# Fitting an antibody to a hydrophobic patch with a charged rim

A hydrophobic patch bordered by charges poses a double problem: a binder must cover the nonpolar surface while leaving nearby charged groups either paired or in water. The target here, an Lrp/AsnC ligand binding domain-containing protein from Nioella, presented such a site to an antibody Fv.

Target sequence: MMQTVFVQIRCKPGTTYDVAFAIVLKEIHAELYSTSGEYDLLVKLIIPKGDDIGRYINDAFRDVDGIERTLTTLTFKAF

Starting antibody: VH: QITLKESGPTLVKPTQTLTLTCTFSGFPRKFEDLGVSWIRQPPGKALEWLASILKGNEKYYNPSLKSRLTVTKDTSKNQVVLTMTNMDPVDTATYYCAREVFGVLPYWGQGTLVTVSS VL: DIQMTQSPSSLSTSVGDRVTITCRASQDISRLLAWYQQKPGKAPKLLIYDASKLHSGVASRFSGSGSGTDFTFTISSLQPEDVATYFCQQTYSYPITFGQGTKLEIK

Predicted complex (target, then binder):
């Protein structure tokens, strides 16, 4: 079974499209949006239950250039 | 795990129509939003792009082969179908489907060898 | 149509050597060029996109550079597993076109 996690990404100035393109090429996202405010991108991930979520996210984004920081939001239940 | 797999006949007689199917699995996005390319490679030769089908059912064909090619999506089966008419021995090649993202091809199927001979 | 011309067509070098392959486009394609590795009997594997950006999971010994019409692919120190044919591809416009490939062998 799968679980949903959201990751907000703050990108280095001028790199948002490059970061988004790299994410799309990796095919790890269910949804990806550009956003306003403190963060530049919002990523929806669907992760297999039983996986180490922290490791999964670190592995997914490790080699993507242009990321300054991320904020991960776990979910527990969908209504 | 993200995979693409080509399926179809491995032997086709001259003048027959080739139908190849590309099946997708492991992609987290909706199938109808995925861009797909078909590429072939004659033994020992260069890659040749055949067709692309993108989001919104937008289609592009190799101009030299356009009259012989049709690409479609079957969203009920998560499949992309390539049809190539009037096959000839020069069309003998390995046929690949690949995920296409703004012209870049990050994931390829294993390929299927199609031999055209009497 | 944009023609892609690679050189050399084949190359034989030793493990540990620096390998350089070039690709020329028949018109300005900006940085919209990808490099692929194809090992015998296998499908191509994306190595580099946008001329110089390493695709996920690709070893750091691979690199690319260039813009406009002239592009270079480099392996900094050849490894035995790098025996393959390498292709460039323009991502600028349809029809999608590839270089003819460079076959890399070890002496």
């Amino acid at each position: 079974m799968m679980q949903t996690v959201f990751v907000q990404i703050r990108c280095k100035p001028g790199t948002t499209y490059d970061v988004a393109f790299a994410i799309v090429l990796k095919e790890i996202h269910a949804e990806l949006y550009s956003t306003s405010g403190e963060y530049d991108l919002l990523v929806k991930l669907i992760i297999p239950k039983g996986d180490d979520i922290g490791r999964y996210i670190n592995d997914a984004f490790r080699d993507v250039d242009g990321i300054e920081r991320t904020l991960t939001t776990l979910t527990f239940k969908a209504f | 795990q993200i995979t693409l797999k080509e399926s179809g006949p491995t032997l086709v007689k001259p003048t027959q129509t080739l139908t190849l199917t590309c099946t997708f699995s492991g992609f987290p996005r909706k199938f109808e939003d995925l861009g797909v390319s078909w590429i072939r490679q004659p033994p020992g030769k260069a890659l040749e792009w055949l067709a692309s089908i993108l989001k919104g059912n937008e289609k592009y064909y190799n101009p030299s082969l356009k009259s012989r090619l049709t690409v479609t999506k079957d969203t009920s089966k998560n499949q992309v179908v390539l049809t190539m008419t009037n096959m000839d021995p020069v069309d003998t090649a390995t046929y690949y489907c690949a995920r296409e993202v703004f012209g870049v091809l990050p994931y390829w199927g294993q390929g299927t060898l199609v031999t055209v001979s009497s | 149509d944009i023609q892609m011309t690679q050189s050399p067509s084949s190359l034989s070098t030793s493990v540990g050597d620096r390998v350089t392959i070039t690709c020329r486009a028949s018109q300005d394609i900006s940085r919209l060029l990808a490099w692929y590795q194809q090992k015998p009997g296998k499908a191509p594997k994306l190595l580099i996109y946008d001329a110089s950006k390493l695709h996920s999971g690709v070893a750091s010994r691979f690199s690319g550079s260039g813009s406009g019409t002239d592009f270079t692919f480099t392996i900094s120190s050849l490894q035995p597993e790098d025996v393959a044919t390498y292709f460039c591809q323009q991502t600028y416009s349809y029809p999608i076109t590839f270089g003819q490939g460079t076959k890399l062998e070890i002496k």

Target F21, V24 and L25 formed the patch on a helix, with D18, K26, E27, H29 and D63 around it. Antibody residues are labelled heavy or light and numbered sequentially along each chain. All structures were computed, and each effect came from comparing predicted interfaces rather than from measurement.

## Heavy F27L

Heavy F27, in CDR-H1, rested against target E27 and was replaced by leucine. The prediction was that this was probably a neutral change. Leucine made no consistent target contact, and heavy P28 also lost touch with E27, suggesting that this packing contributed little. The starting antibody remained the working design.

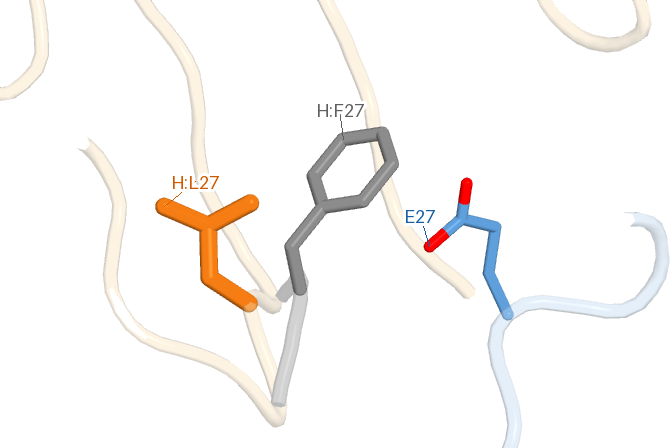
Heavy F27L is shown near target E27, with the old side chain gray, the new one orange and the target blue. In every panel, a dashed line is a polar contact in that particular model; the description keeps to bonds found in a majority of the models.

## Heavy F102R

In CDR-H3, heavy F102 lay against target F21. The arginine mutant was predicted to bind the target better and became the working design. Arginine still covered F21, although heavy Y107 lost its packing on target K26, and light S56 and G57 lost hydrogen bonds to target K26 and D63, respectively. A guanidinium group can interact favorably with an aromatic ring, which may explain the gain.

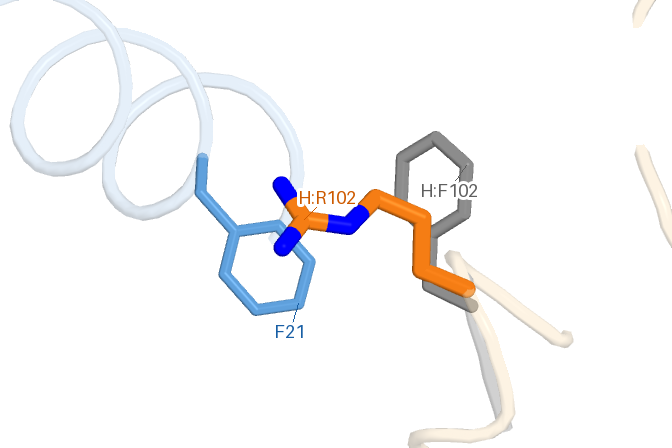
Heavy F102R is shown with target F21.

## Heavy V101F + heavy R102L + light K53Y

Heavy V101 touched target F21, V24 and L25, heavy R102 touched F21, and light K53 in CDR-L2 formed a salt bridge with target D18. In terms of predicted binding, replacing them with phenylalanine, leucine and tyrosine was a step backward, and the mutant was dropped. The new heavy residues kept the same partners, while light Y53 packed against D18 and hydrogen-bonded to it. Crowding at heavy 101, removal of the arginine or loss of the salt bridge could each have been responsible.

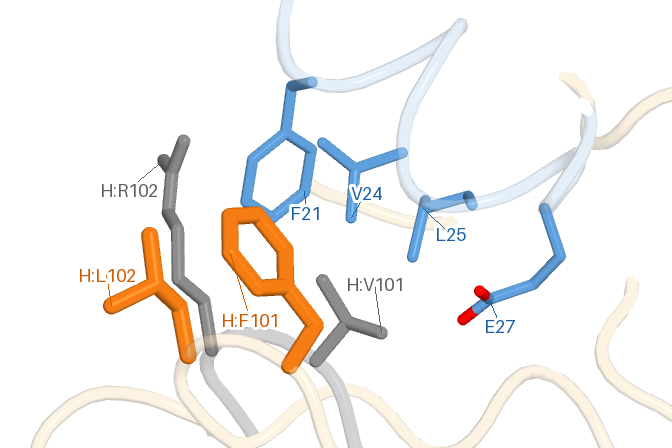
Heavy V101F + R102L is shown with target F21, V24, L25 and E27.

## Heavy R29Q

Heavy R29 in CDR-H1 had initially formed a salt bridge with target E27, but in the working design it touched only target H29. The computed effect of glutamine on binding was positive, and the replacement was kept. Glutamine preserved the packing and added hydrogen bonds to E27 and to H29, including its backbone. An amide both donates and accepts hydrogen bonds, and probably served this loop better than an unpaired arginine.

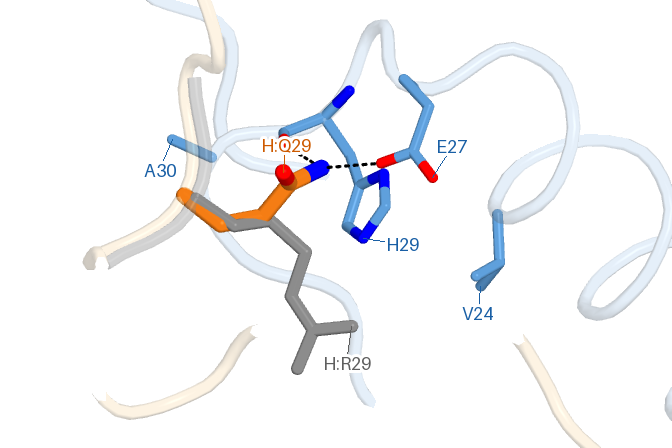
Heavy R29Q is shown with target V24, E27, H29 and A30.

## Heavy R99D

Heavy R99 in CDR-H3 packed against target E27 and formed a salt bridge with it. The aspartate mutant was expected to bind about as well as the working design and was not adopted. Aspartate put a negative charge beside E27, so the contacts did not explain the absence of a penalty.

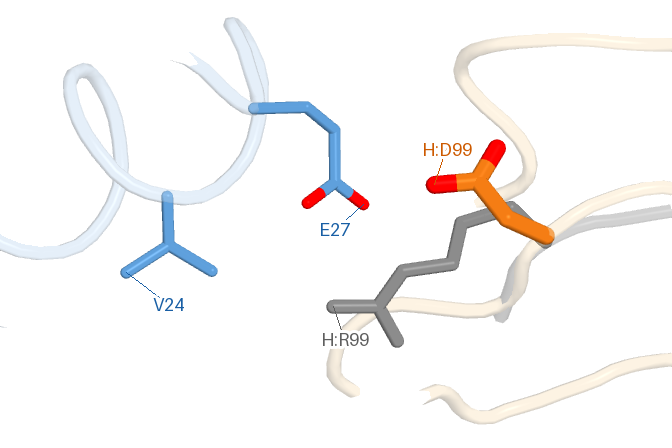
Heavy R99D is shown with target V24 and E27.

## Heavy V104E

Heavy V104, also in CDR-H3, sat on target F21 and L25. Once glutamate replaced it, the antibody was predicted to grip the target far more loosely, and valine stayed. The mutant could not be placed reliably on the target. A likely cause was the cost of stripping water from a carboxylate against nonpolar side chains.

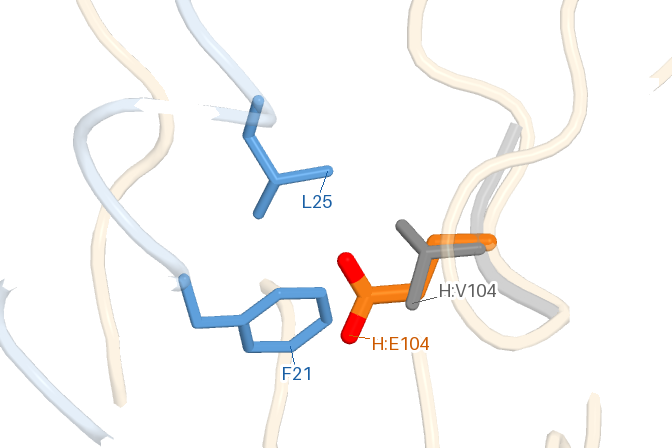
Heavy V104E, laid onto the earlier design's pose, is shown with target F21 and L25.

## Heavy Y107V + light D50P + light S56P

Heavy Y107 hydrogen-bonded to the backbone of target K26 and touched E27. In CDR-L2, light D50 touched target F21 near the like-charged D18, while light S56 touched target K26 and hydrogen-bonded to D63. With valine and two prolines in their places, the mutant was modelled as probably a far worse binder and was discarded. No dependable binding arrangement emerged. Lost hydrogen-bonding groups or a loop distorted by proline could have contributed, but the causes could not be separated.

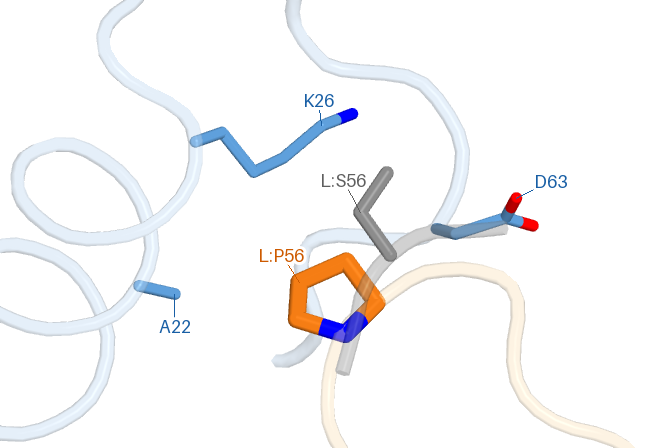
Light S56P is shown with target A22, K26 and D63.

## Heavy R99D + heavy E100D + light H55F

Heavy R99 was paired with target E27, its neighbor heavy E100 had no consistent target contact, and light H55 in CDR-L2 touched target L25. The mutant with two aspartates and a phenylalanine was predicted to bind better, and all three replacements entered the working design.

Heavy D99 lay against E27 despite their like charges, and heavy D100 found no lasting partner on the target. Light F55 reached both L25 and target K26, and heavy Y107 regained its packing on K26. Fuller nonpolar coverage was a plausible explanation. Since heavy R99D alone had been neutral, the gain probably required at least one of the other replacements, but neither was tested alone.

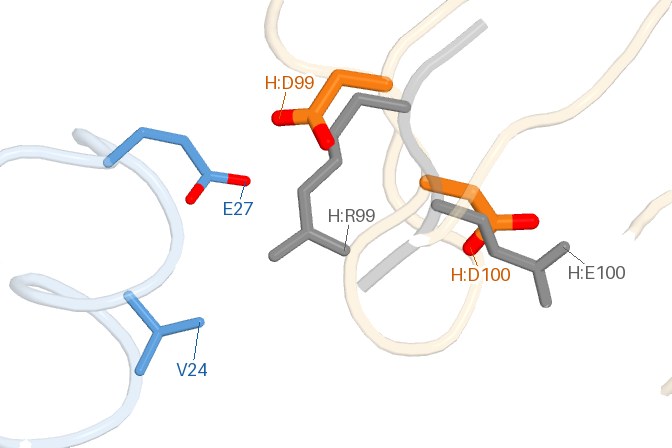
Heavy R99D + E100D is shown with target V24 and E27.

## Light Y49M

Light Y49, a framework residue, spanned target F21 and L25. For predicted binding, methionine was a large step backward from the working design, so tyrosine stayed. Methionine reached only L25, suggesting that a flexible chain could not cover the patch as the broad, rigid ring had.

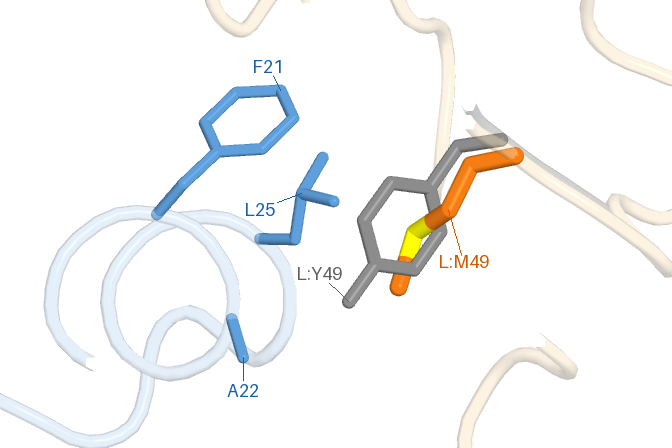
Light Y49M is shown with target F21, A22 and L25.

## Heavy E58K

Heavy E58 in CDR-H2 had no persistent contact with the target. The modelled effect of reversing its charge with lysine was neutral, and the working design was unchanged. Lysine likewise found no partner, probably because the position was too remote.

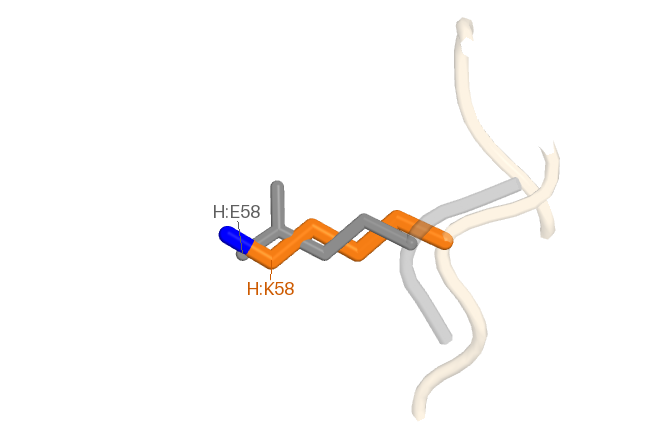
Heavy E58K is shown, with no target residue close enough to be drawn.

## Heavy V101I + heavy V104Y + light Y49S

All three original residues touched target F21 and L25, and heavy V101 also touched V24. The mutant carrying isoleucine, tyrosine and serine was expected to bind less tightly than the working design and was set aside. Heavy I101 extended its contacts to target E27, but heavy Y104 kept only F21. Light S49 merely grazed L25, which light L46 now contacted. The added heavy-chain bulk may have failed to make up for the missing light-chain ring, although no single replacement could be blamed.

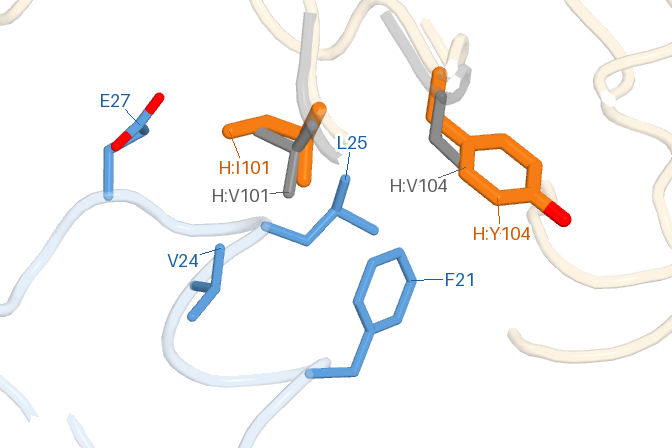
Heavy V101I + V104Y is shown with target F21, V24, L25 and E27.

## Heavy V36A

Heavy V36 in CDR-H1 made no regular target contact. Once it was shortened to alanine, the antibody was predicted to grip about as tightly as before, and the replacement was not kept. Alanine also stayed out of the interface, and the lost bulk apparently mattered little.

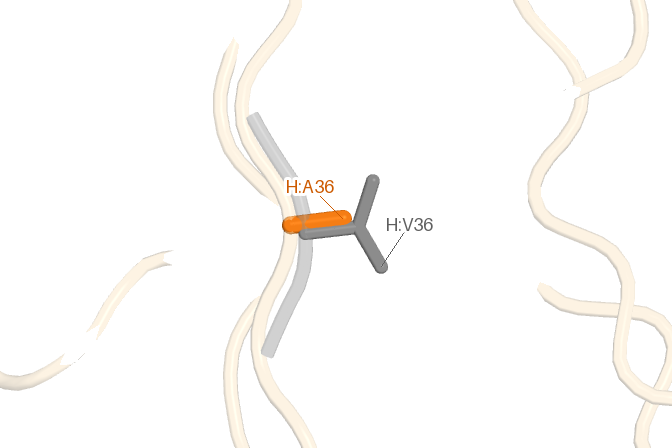
Heavy V36A is shown, with no target residue near enough to appear.

## Heavy Q29R

Heavy Q29 hydrogen-bonded to target E27 and H29 and packed against H29. Restoring the original arginine gave what was computed to be probably a better binder, which became the working design. Arginine formed a salt bridge with E27 and touched target H29 and A30. Glutamine had been preferred when heavy R99 was paired with E27. With aspartate now at heavy 99, E27 was presumably free to accept another positive partner.

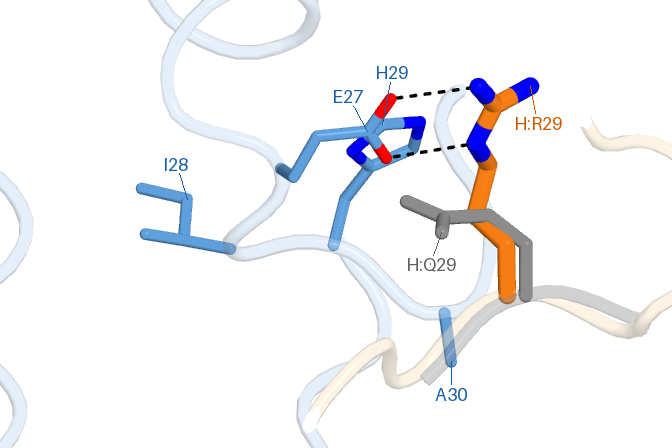
Heavy Q29R is shown with target E27, I28, H29 and A30.

## Heavy D99R

Heavy D99 lay against target E27, acid beside acid. The mutant with arginine restored here was predicted to bind far worse, and aspartate was retained. Heavy R99 recovered its salt bridge to E27, but heavy R29 lost its own, and light F55 lost contact with target K26. The arginines appeared to compete for one carboxylate. This would also explain why arginine and aspartate had been interchangeable at heavy 99 while heavy 29 was glutamine.

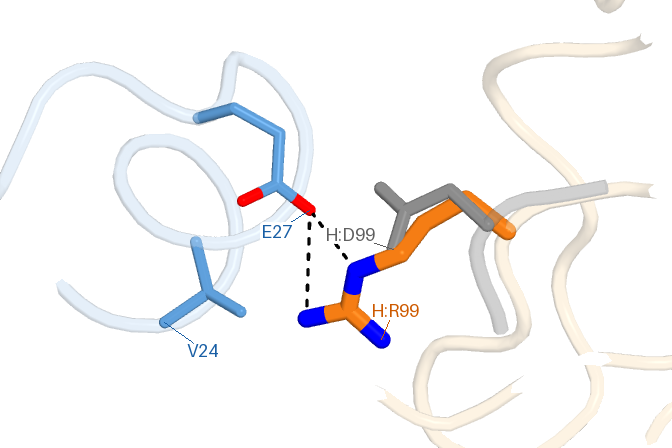
Heavy D99R is shown with target V24 and E27.

## Heavy R29M

Heavy R29 was paired with target E27 and rested on H29 and A30. The predicted effect of methionine on binding was negative, so arginine stayed. Methionine touched the same residues without a salt bridge, while heavy F27 and P28 lost contact with E27, and light F55 with target K26. A long side chain without charge was apparently not enough.

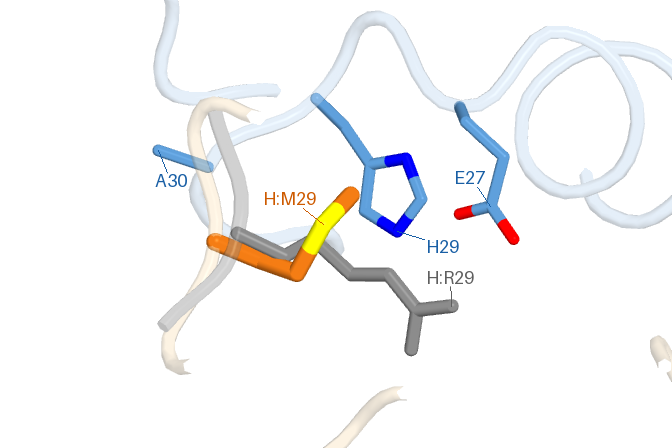
Heavy R29M is shown with target E27, H29 and A30.

## Heavy P106H

Heavy P106 in CDR-H3 sat against target L25. The computed effect of histidine on binding was strongly negative, and proline was kept. Histidine still touched L25, so the contacts did not explain the loss. Proline's compact ring may have fitted better or helped to hold the loop's shape.

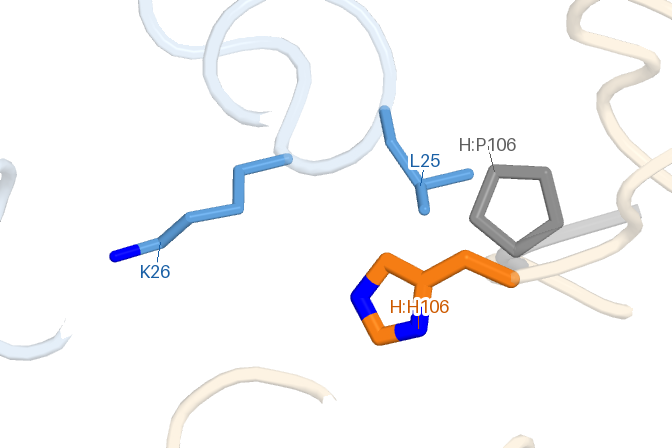
Heavy P106H is shown with target L25 and K26.

## Heavy R99D + heavy E100D + heavy F102R + light H55F

The best design carried these four replacements, with heavy 29 back at its original arginine. It was predicted to bind far better than the starting antibody, and its interface was modelled with confidence.

Final antibody: VH: QITLKESGPTLVKPTQTLTLTCTFSGFPRKFEDLGVSWIRQPPGKALEWLASILKGNEKYYNPSLKSRLTVTKDTSKNQVVLTMTNMDPVDTATYYCADDVRGVLPYWGQGTLVTVSS VL: DIQMTQSPSSLSTSVGDRVTITCRASQDISRLLAWYQQKPGKAPKLLIYDASKLFSGVASRFSGSGSGTDFTFTISSLQPEDVATYFCQQTYSYPITFGQGTKLEIK

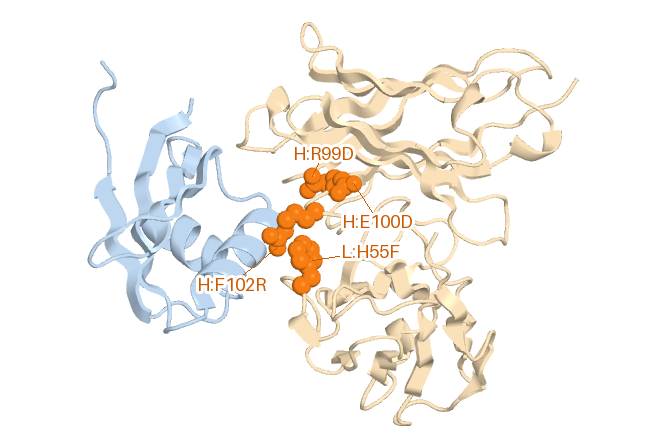
The final complex is shown with the target pale blue, the antibody pale orange and the side chains that differ from the start as orange spheres.

## What the target asked of a binder

The predictions favored close, largely nonpolar coverage of target F21, V24 and L25. This came from compact valines at heavy 101 and 104, proline at heavy 106 and an aromatic ring at light 49, joined by phenylalanine at light 55 as part of a combined change. At heavy 102, arginine was preferred to phenylalanine against F21.

At the rim, they favored a single positive partner for target E27, best supplied by heavy R29 with aspartate at heavy 99. The best design also kept light K53 paired with target D18, and hydrogen bonds from heavy Y107 and light S56 to the target K26 backbone and D63, although these positions were changed only in combinations.

The predictions argued against an acid at heavy 104, removal of the ring at light 49, histidine at heavy 106, and arginines at both heavy 29 and 99. Around target E27, the preferred side chain depended on its neighbors, so those positions were best chosen together.